Designing a minibinder against a viral A-type inclusion protein from Phnomibacter

A single tryptophan sits among methionines, a histidine and a phenylalanine in this site on the Phnomibacter viral A-type inclusion protein. Acidic side chains and a proline-rich loop lie nearby. The binder is an 82-residue helical protein.

Target sequence: MKTTVWALLALLSLAACKSNPKETSNTETSTAAAIPATLEDSMYKLVIAMHDEAMPKMNQLKGLQKTAQQQIDSLKATKNKANEMLMIRLEKVKLQLAAAEKGMDDWMAQFEPDPQQPTSEERGAYFKDQYEKAKVMRDNIFISLDSAAAIIR

Starting binder: SERRRQLEALLAKARGRYRELDRSLNRKMQANADQAAYAYNAGDYAGFEDAVNTYLDQGKSKGIFLKKLEKRIARLLRELAQ

The two are predicted to dock like this:
């Protein structure tokens, strides 16, 4: 356990040292604000926003699956038939959480941040379709968390 | 010449997306690294673990997207060399 913590701290330290390439932030901000957005670029940013809203929830999804399993194991140990329906509900929520986690993994595996369609209009259509898919993926994550909150406590 | 101009435009866009994703995910990862350090030094070890795991999840996402962009950029460069 202590060794694991040190390894994780070393990893975080390396990332912290690497992540601050700063030069002149004021100039960069001005230049970026002047460029009009295309449909392609606008839809791309919306897709990334769906990913970025959902990604911080992935650890919670994993933790709730673990908690659901711990509660199932505890109820099994009681050998009390009155707990059977609660154990079934916990199994369903655990699988729902796992499905939501898989949904992010599957979406990331197939998403192309630079699709090969030749025109901006076609790439825009690709990102528009991907936005709808990412929104479903995000919504399923939030729904699974709500389902877990209803039964895990 | 039209093919070359098209390839150069696609290359510029792929490189732009690479830089933007790299910077954006590095900022989010740094925020979690800072949160991990804060939680650790406050004795909040559950909070430390949460921030570390979120940092690692973001790193996985960064790796997946940047690897796809690297492959695309390499392909475009090979086509331009022909």
């Amino acid at each position: 356990m202590k060794t694991t913590v040190w390894a994780l701290l070393a990893l975080l330290s390396l990332a912290a040292c690497k992540s601050n390439p700063k030069e002149t932030s004021n100039t960069e901000t001005s230049t970026a604000a002047a460029i009009p957005a295309t449909l392609e670029d606008s839809m791309y940013k919306l897709v990334i926003a769906m990913h970025d809203e959902a990604m911080p929830k992935m650890n919670q999804l994993k933790g709730l699956q673990k908690t659901a399993q711990q509660q199932i194991d505890s109820l099994k140990a009681t050998k009390n038939k009155a707990n059977e329906m609660l154990m079934i509900r916990l199994e369903k929520v655990k699988l729902q959480l796992a499905a939501a986690e898989k949904g992010m993994d599957d979406w990331m595996a197939q998403f192309e941040p630079d699709p090969q369609q030749p025109t901006s209009e076609e790439r825009g259509a690709y990102f528009k379709d991907q936005y709808e898919k990412a929104k479903v993926m995000r919504d399923n994550i939030f729904i699974s968390l709500d389902s877990a909150a209803a039964i895990i406590r | 010449s039209e093919r070359r101009r098209q390839l150069e435009a696609l290359l510029a866009k792929a490189r732009g997306r690479y830089r933007e994703l790299d910077r954006s995910l590095n900022r989010k990862m740094q925020a979690n690294a800072d949160q991990a350090a804060y939680a650790y030094n406050a004795g909040d070890y559950a909070g430390f673990e949460d921030a570390v795991n979120t940092y690692l999840d973001q790193g996985k996402s960064k790796g997946i997207f940047l690897k796809k962009l690297e492959k695309r950029i390499a392909r475009l460069l090979r086509e331009l060399a022909q």

All structures and binding effects here are computed, and only experiments could confirm them.

At the start, the binder's first helix offers Lys13, Arg17 and Lys28 to acidic target residues. Its second helix runs past the target's Asn59, His51 and Met108 to the loop around Pro113. Each design modifies the best design so far, initially this starting sequence.

1. With L21I, T54Y, S61K and F65Y, predicted affinity decreases. Beforehand, binder Ser61 hydrogen-bonds to target His51, Thr54 rests on target Pro56, and Phe65 nestles among the target's His51, Trp107, Met108, Phe111 and Pro113. The variant has no reliable pose, so its contacts cannot tell us which change is responsible.

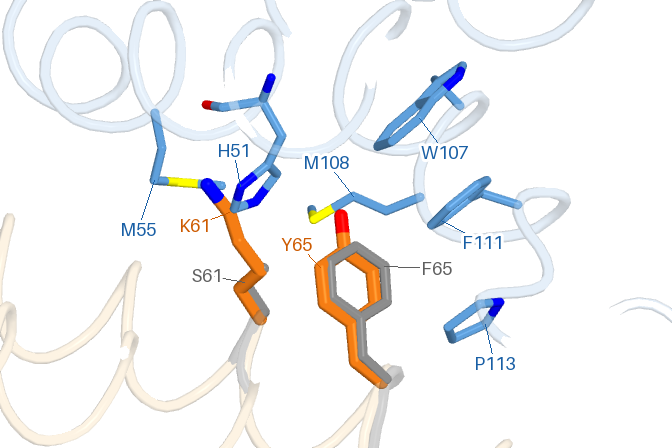
F65Y and S61K overlaid on the earlier pose near target His51, Trp107, Met108 and Phe111, with old side chains gray, new ones orange and target residues blue. Here and below, any dashes link polar atoms that lie close in one sampled model; only those that persist from model to model count as bonds in the text.

2. R17F with Q30H scores far above the start. Binder Arg17 had formed salt bridges to target Glu40, Asp41 and Asp114; phenylalanine instead lies against the target's Tyr44, Pro113 and Asp114. Binder His30 makes no lasting contact. Burying a ring may compensate for the lost charge pairs, but neither substitution is tested alone. Both are carried forward.

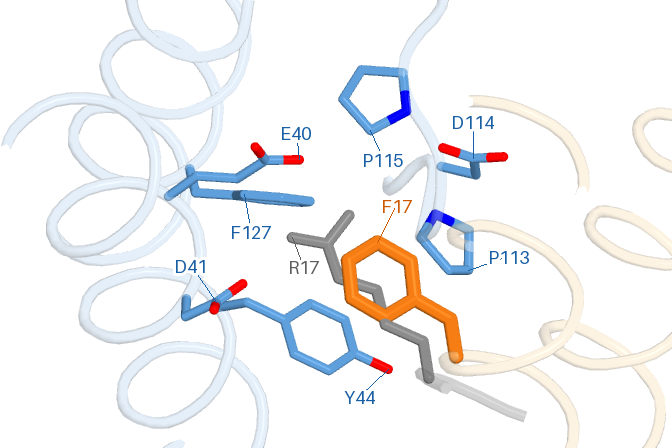
R17F beside target Glu40, Asp41, Tyr44, Pro113 and Asp114.

3. For F48W, the predicted effect is strongly negative. Neither ring at binder position 48 holds a steady contact with the target, yet the pose shifts. The contacts do not explain the loss, though the larger ring might disturb the binder's own packing.

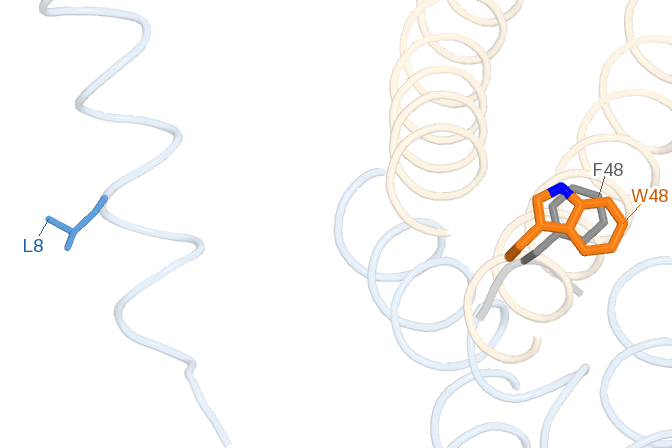
F48W with target Leu8.

4. Combining L10V, A14R, S61D and F65W gives a design inferior by the score. Binder Arg14 gains a salt bridge to target Asp114, Asp61 retains the hydrogen bond to target His51, and Trp65 extends the old phenylalanine contacts to target Ile48. However, the pose moves and binder Lys68 stops packing against target Pro113. Additional contacts need not mean a better fit.

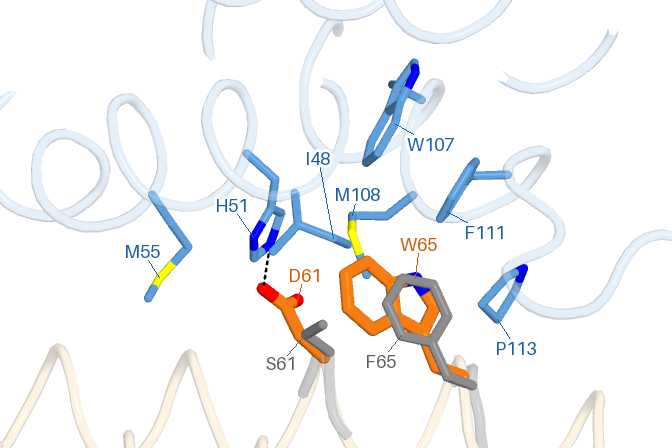
F65W and S61D near target Ile48, His51, Trp107 and Met108, with the old binder laid onto the new pose.

5. After L10M, A14G, L25Y and F48Y, predicted binding is greatly reduced. Binder Tyr25 adds a hydrogen bond to target His51, but binder Lys28 loses its packing against target Asp52, and Phe65 loses target Trp107. Glycine may also destabilize the first helix, although the causes cannot be separated.

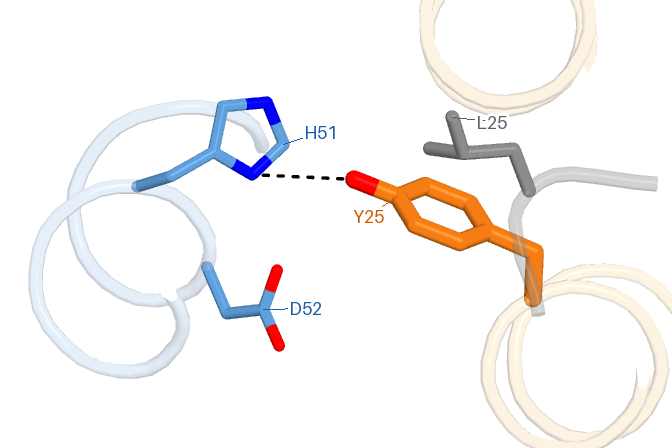
L25Y beside target His51 and Asp52.

6. S61W alone scores far below the best design so far. The binder's small serine had hydrogen-bonded to target His51, and with tryptophan no dependable pose emerges. A plausible inference is that this position lies too close to the target to accommodate a bulky ring.

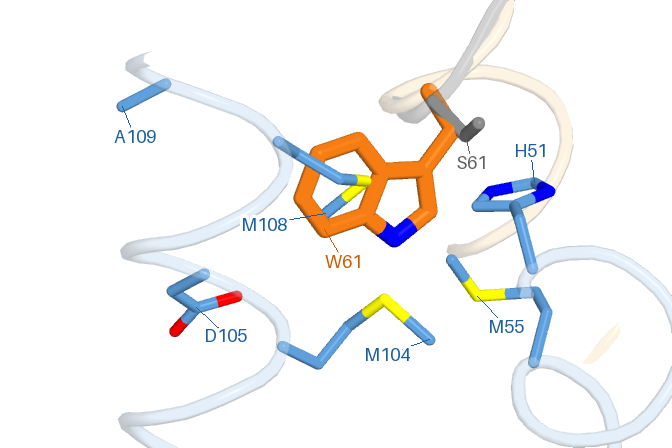
S61W overlaid on the earlier pose near target His51, Met55 and Met108.

7. With K60R, predicted affinity decreases. Binder Lys60 forms a salt bridge with target Asp105, whereas arginine finds no stable partner. The charge is conserved, so the shape and reach of the side chain probably matter here.

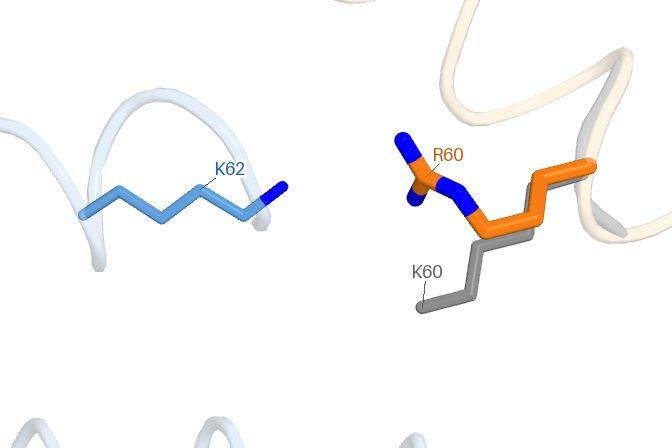
K60R with target Lys62, the old binder laid onto the new pose.

8. Q58W has a large positive predicted effect. Binder Gln58 only grazes target Met55, while tryptophan spreads across the target's His51, Asp52, Met55 and Pro56. Binder Lys28 loses its salt bridge to target Asp52, but the broad ring appears to repay that cost by covering underused surface. This single substitution is carried forward.

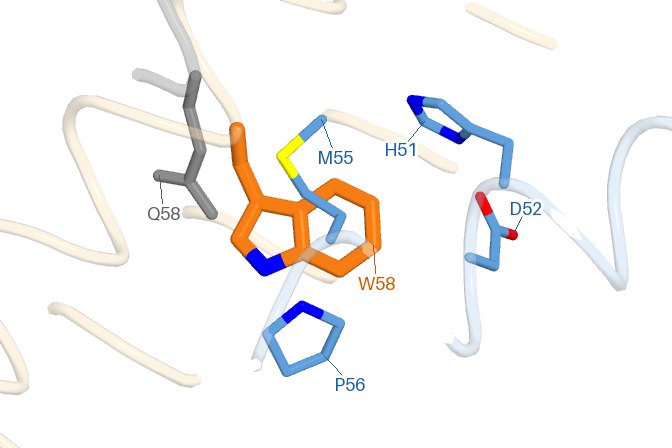
Q58W beside target His51, Asp52, Met55 and Pro56.

9. Y40F and K68L leave predicted binding essentially unchanged. Binder Lys68 had hydrogen-bonded to the target backbone at Met108, Ala109 and Phe111; leucine cannot, and merely brushes the loop. In a shifted pose, binder Phe40 meets target Val5 and binder Arg72 pairs with target Glu112, perhaps offsetting the loss. Neither substitution is kept.

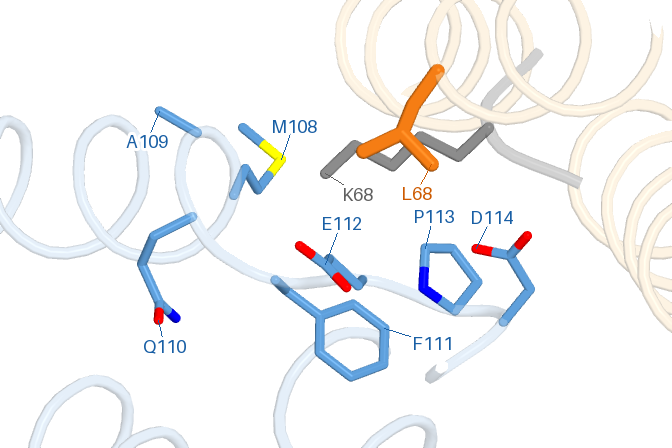
K68L near target Met108, Ala109, Phe111 and Pro113.

10. The combination F17R, V52Y, Y55K and K71R is superior by the score. Restored binder Arg17 bridges to target Glu40, Asp41 and Asp114, lies against Tyr44 and Phe127, and hydrogen-bonds to the Pro113 backbone. Binder Lys13 also engages target Glu40 and Asp41. Binder positions 52 and 55 release target Leu11, and position 71 remains out of contact. Arginine suits this acidic patch, but design 2 gained while removing it, so the accompanying changes may matter in both cases. All four substitutions are carried forward.

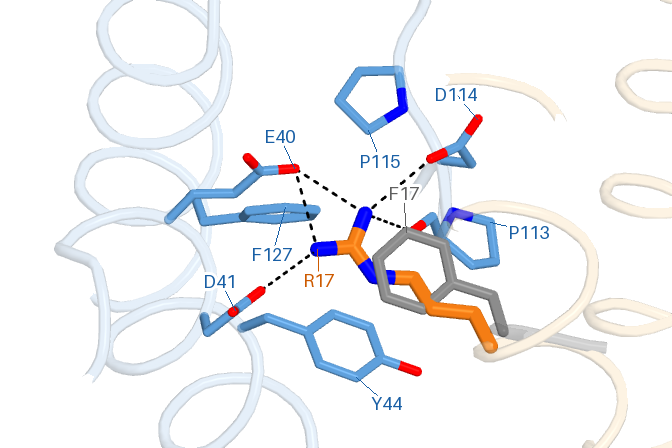
F17R beside target Glu40, Asp41, Tyr44, Asp114 and Phe127.

11. L10M, A14E, K28R and E49D score below the best design so far. Binder Arg28 preserves the salt bridge to target Asp52 that Lys28 had regained. Binder Glu14, however, now presses against target Asp114, which loses its salt bridges to binder Arg17 and Arg72. Placing one acid beside another may disrupt this network.

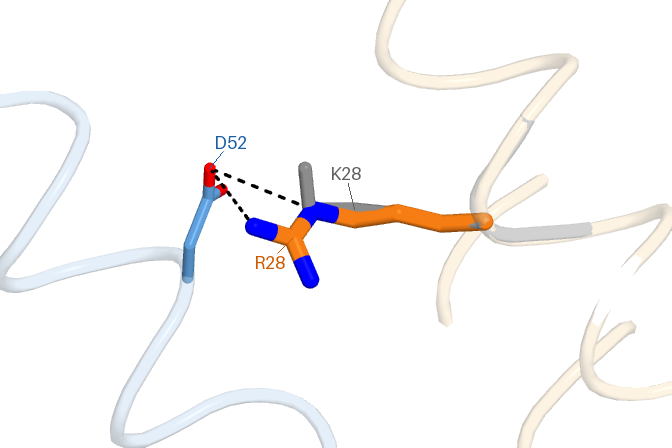
K28R with target Asp52, the old binder laid onto the new pose.

12. Predicted affinity decreases sharply with N53D, W58Y, S61Q and R72K. Though fairly conservative, these changes alter the binder's partners for target Asn59, Met55, His51 and Asp114 all at once. No trustworthy pose results, so the loss cannot be assigned to any one of them.

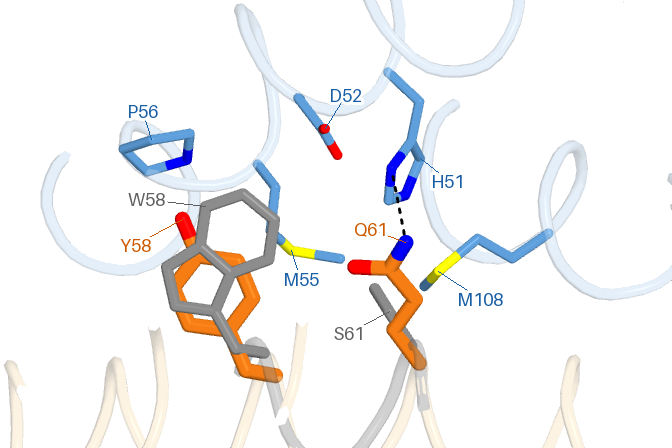
W58Y and S61Q near target His51, Asp52, Met55 and Pro56.

13. K13I, K28A, D57W and W58V score about level with the best design so far. The binder gives up salt bridges to target Asp41, Asp52 and Lys62, and Val58 touches only target Met55. As the pose shifts, binder Trp57 covers a patch including the target's Met55, Met58, Met104 and Met108. This new nonpolar packing may balance the losses, but the design is not retained.

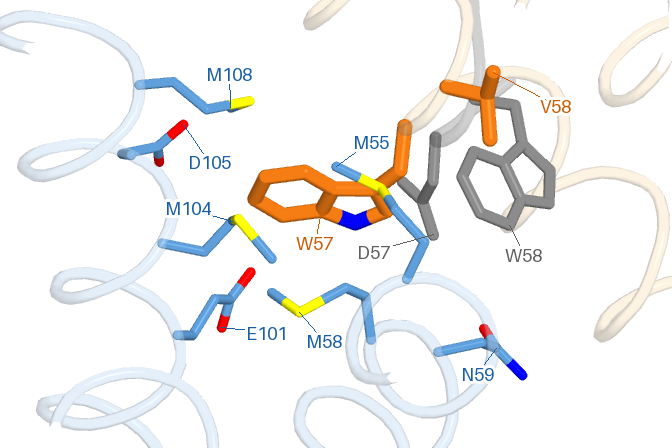
D57W and W58V near target Met55, Met58, Met104 and Met108.

14. For K13H, A14H, K68Q and L69D, the predicted effect is large and negative. Binder Leu69 had rested on target Pro113; aspartate instead puts a negative charge next to target Asp114, whose salt bridges to binder Arg17 and Arg72 disappear. Binder Gln68 keeps only the backbone bond to target Phe111, and His13 lacks the lysine's bridge to target Asp41. Repulsion probably contributes, echoing design 11.

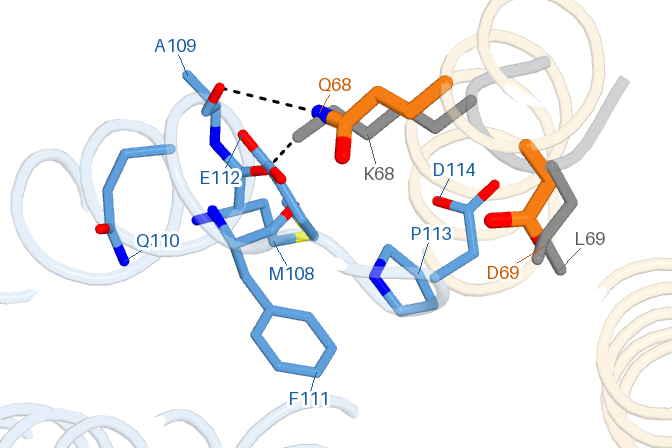
K68Q and L69D near target Phe111, Pro113 and Asp114.

15. F65T with R72T is far inferior by the score. Binder Phe65 had occupied the patch around target Trp107, and Arg72 had paired with target Asp114. Neither threonine maintains a contact, and the binder adopts a different pose. The short side chains presumably cannot replace these anchors, though their separate contributions are unknown.

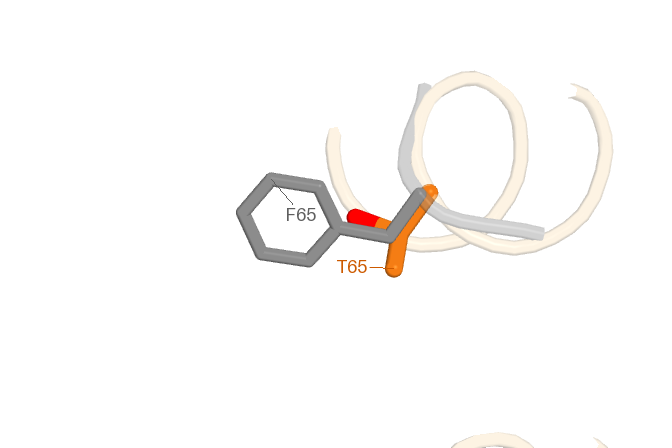
F65T with the old binder laid onto the new pose and no target residue near enough to draw.

16. Under L10E, predicted binding is effectively unchanged. Binder Leu10 only skims the target's Asp114, Pro118 and Arg123, and glutamate just skims Asp114. An acid seems tolerable at this peripheral position, but it is not adopted.

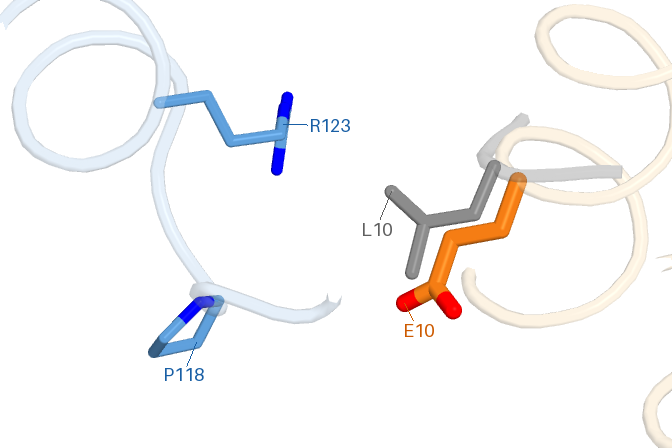
L10E near target Pro118 and Arg123.

17. E20N, K28L, K60Q and L69Y reduce predicted binding substantially. Replacing the binder's lysines removes salt bridges to target Asp52 and Asp105. Binder Tyr69 hydrogen-bonds to target Tyr44 and the Pro113 backbone, but the pose shifts and binder Arg17 loses its links to target Pro113, Asp114 and Phe127. The tyrosine may be competing with the arginine for the same space.

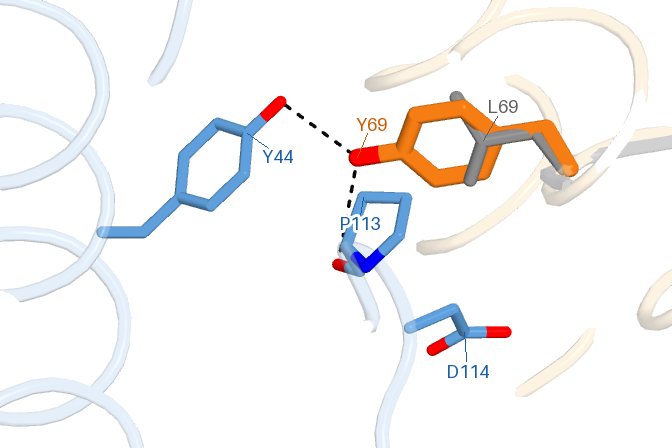
L69Y near target Tyr44, Pro113 and Asp114, with the old binder laid onto the new pose.

Design 10 is the best overall, scoring far above the start with a confidently predicted interface. It carries Q30H, V52Y, Y55K, Q58W and K71R, with position 17 back to arginine.

Final binder: SERRRQLEALLAKARGRYRELDRSLNRKMHANADQAAYAYNAGDYAGFEDAYNTKLDWGKSKGIFLKKLERRIARLLRELAQ

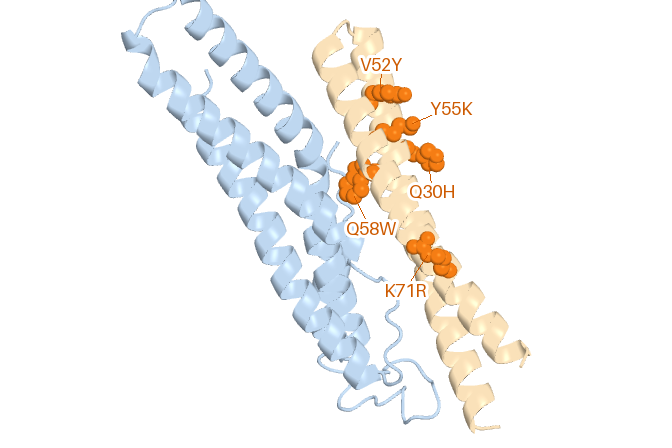
The final complex, with the target pale blue, the binder pale orange and side chains that differ from the start as orange spheres.

The predictions favor an aromatic center flanked by charge pairs. Binder Trp58, the clearest individual gain, covers the target's His51, Met55 and Pro56, while Phe65 sits against target Trp107, Met108 and Phe111. Between them, binder position 61 appears to need a small side chain, with serine bonding to target His51. Lysine is preferred to arginine at binder position 60, opposite target Asp105.

Around the target's Glu40, Asp41 and Asp114, the favored design uses binder Lys13, Arg17 and Arg72, although phenylalanine is also workable at 17. Binder Lys68 bonds to the target backbone, and Leu69 rests on target Pro113. The predictions argue against tryptophan at binder positions 48 and 61. More tentatively, since these changes come in combinations, they disfavor shrinking binder Phe65 and Arg72 or placing acids at binder positions 14 and 69, close against target Asp114.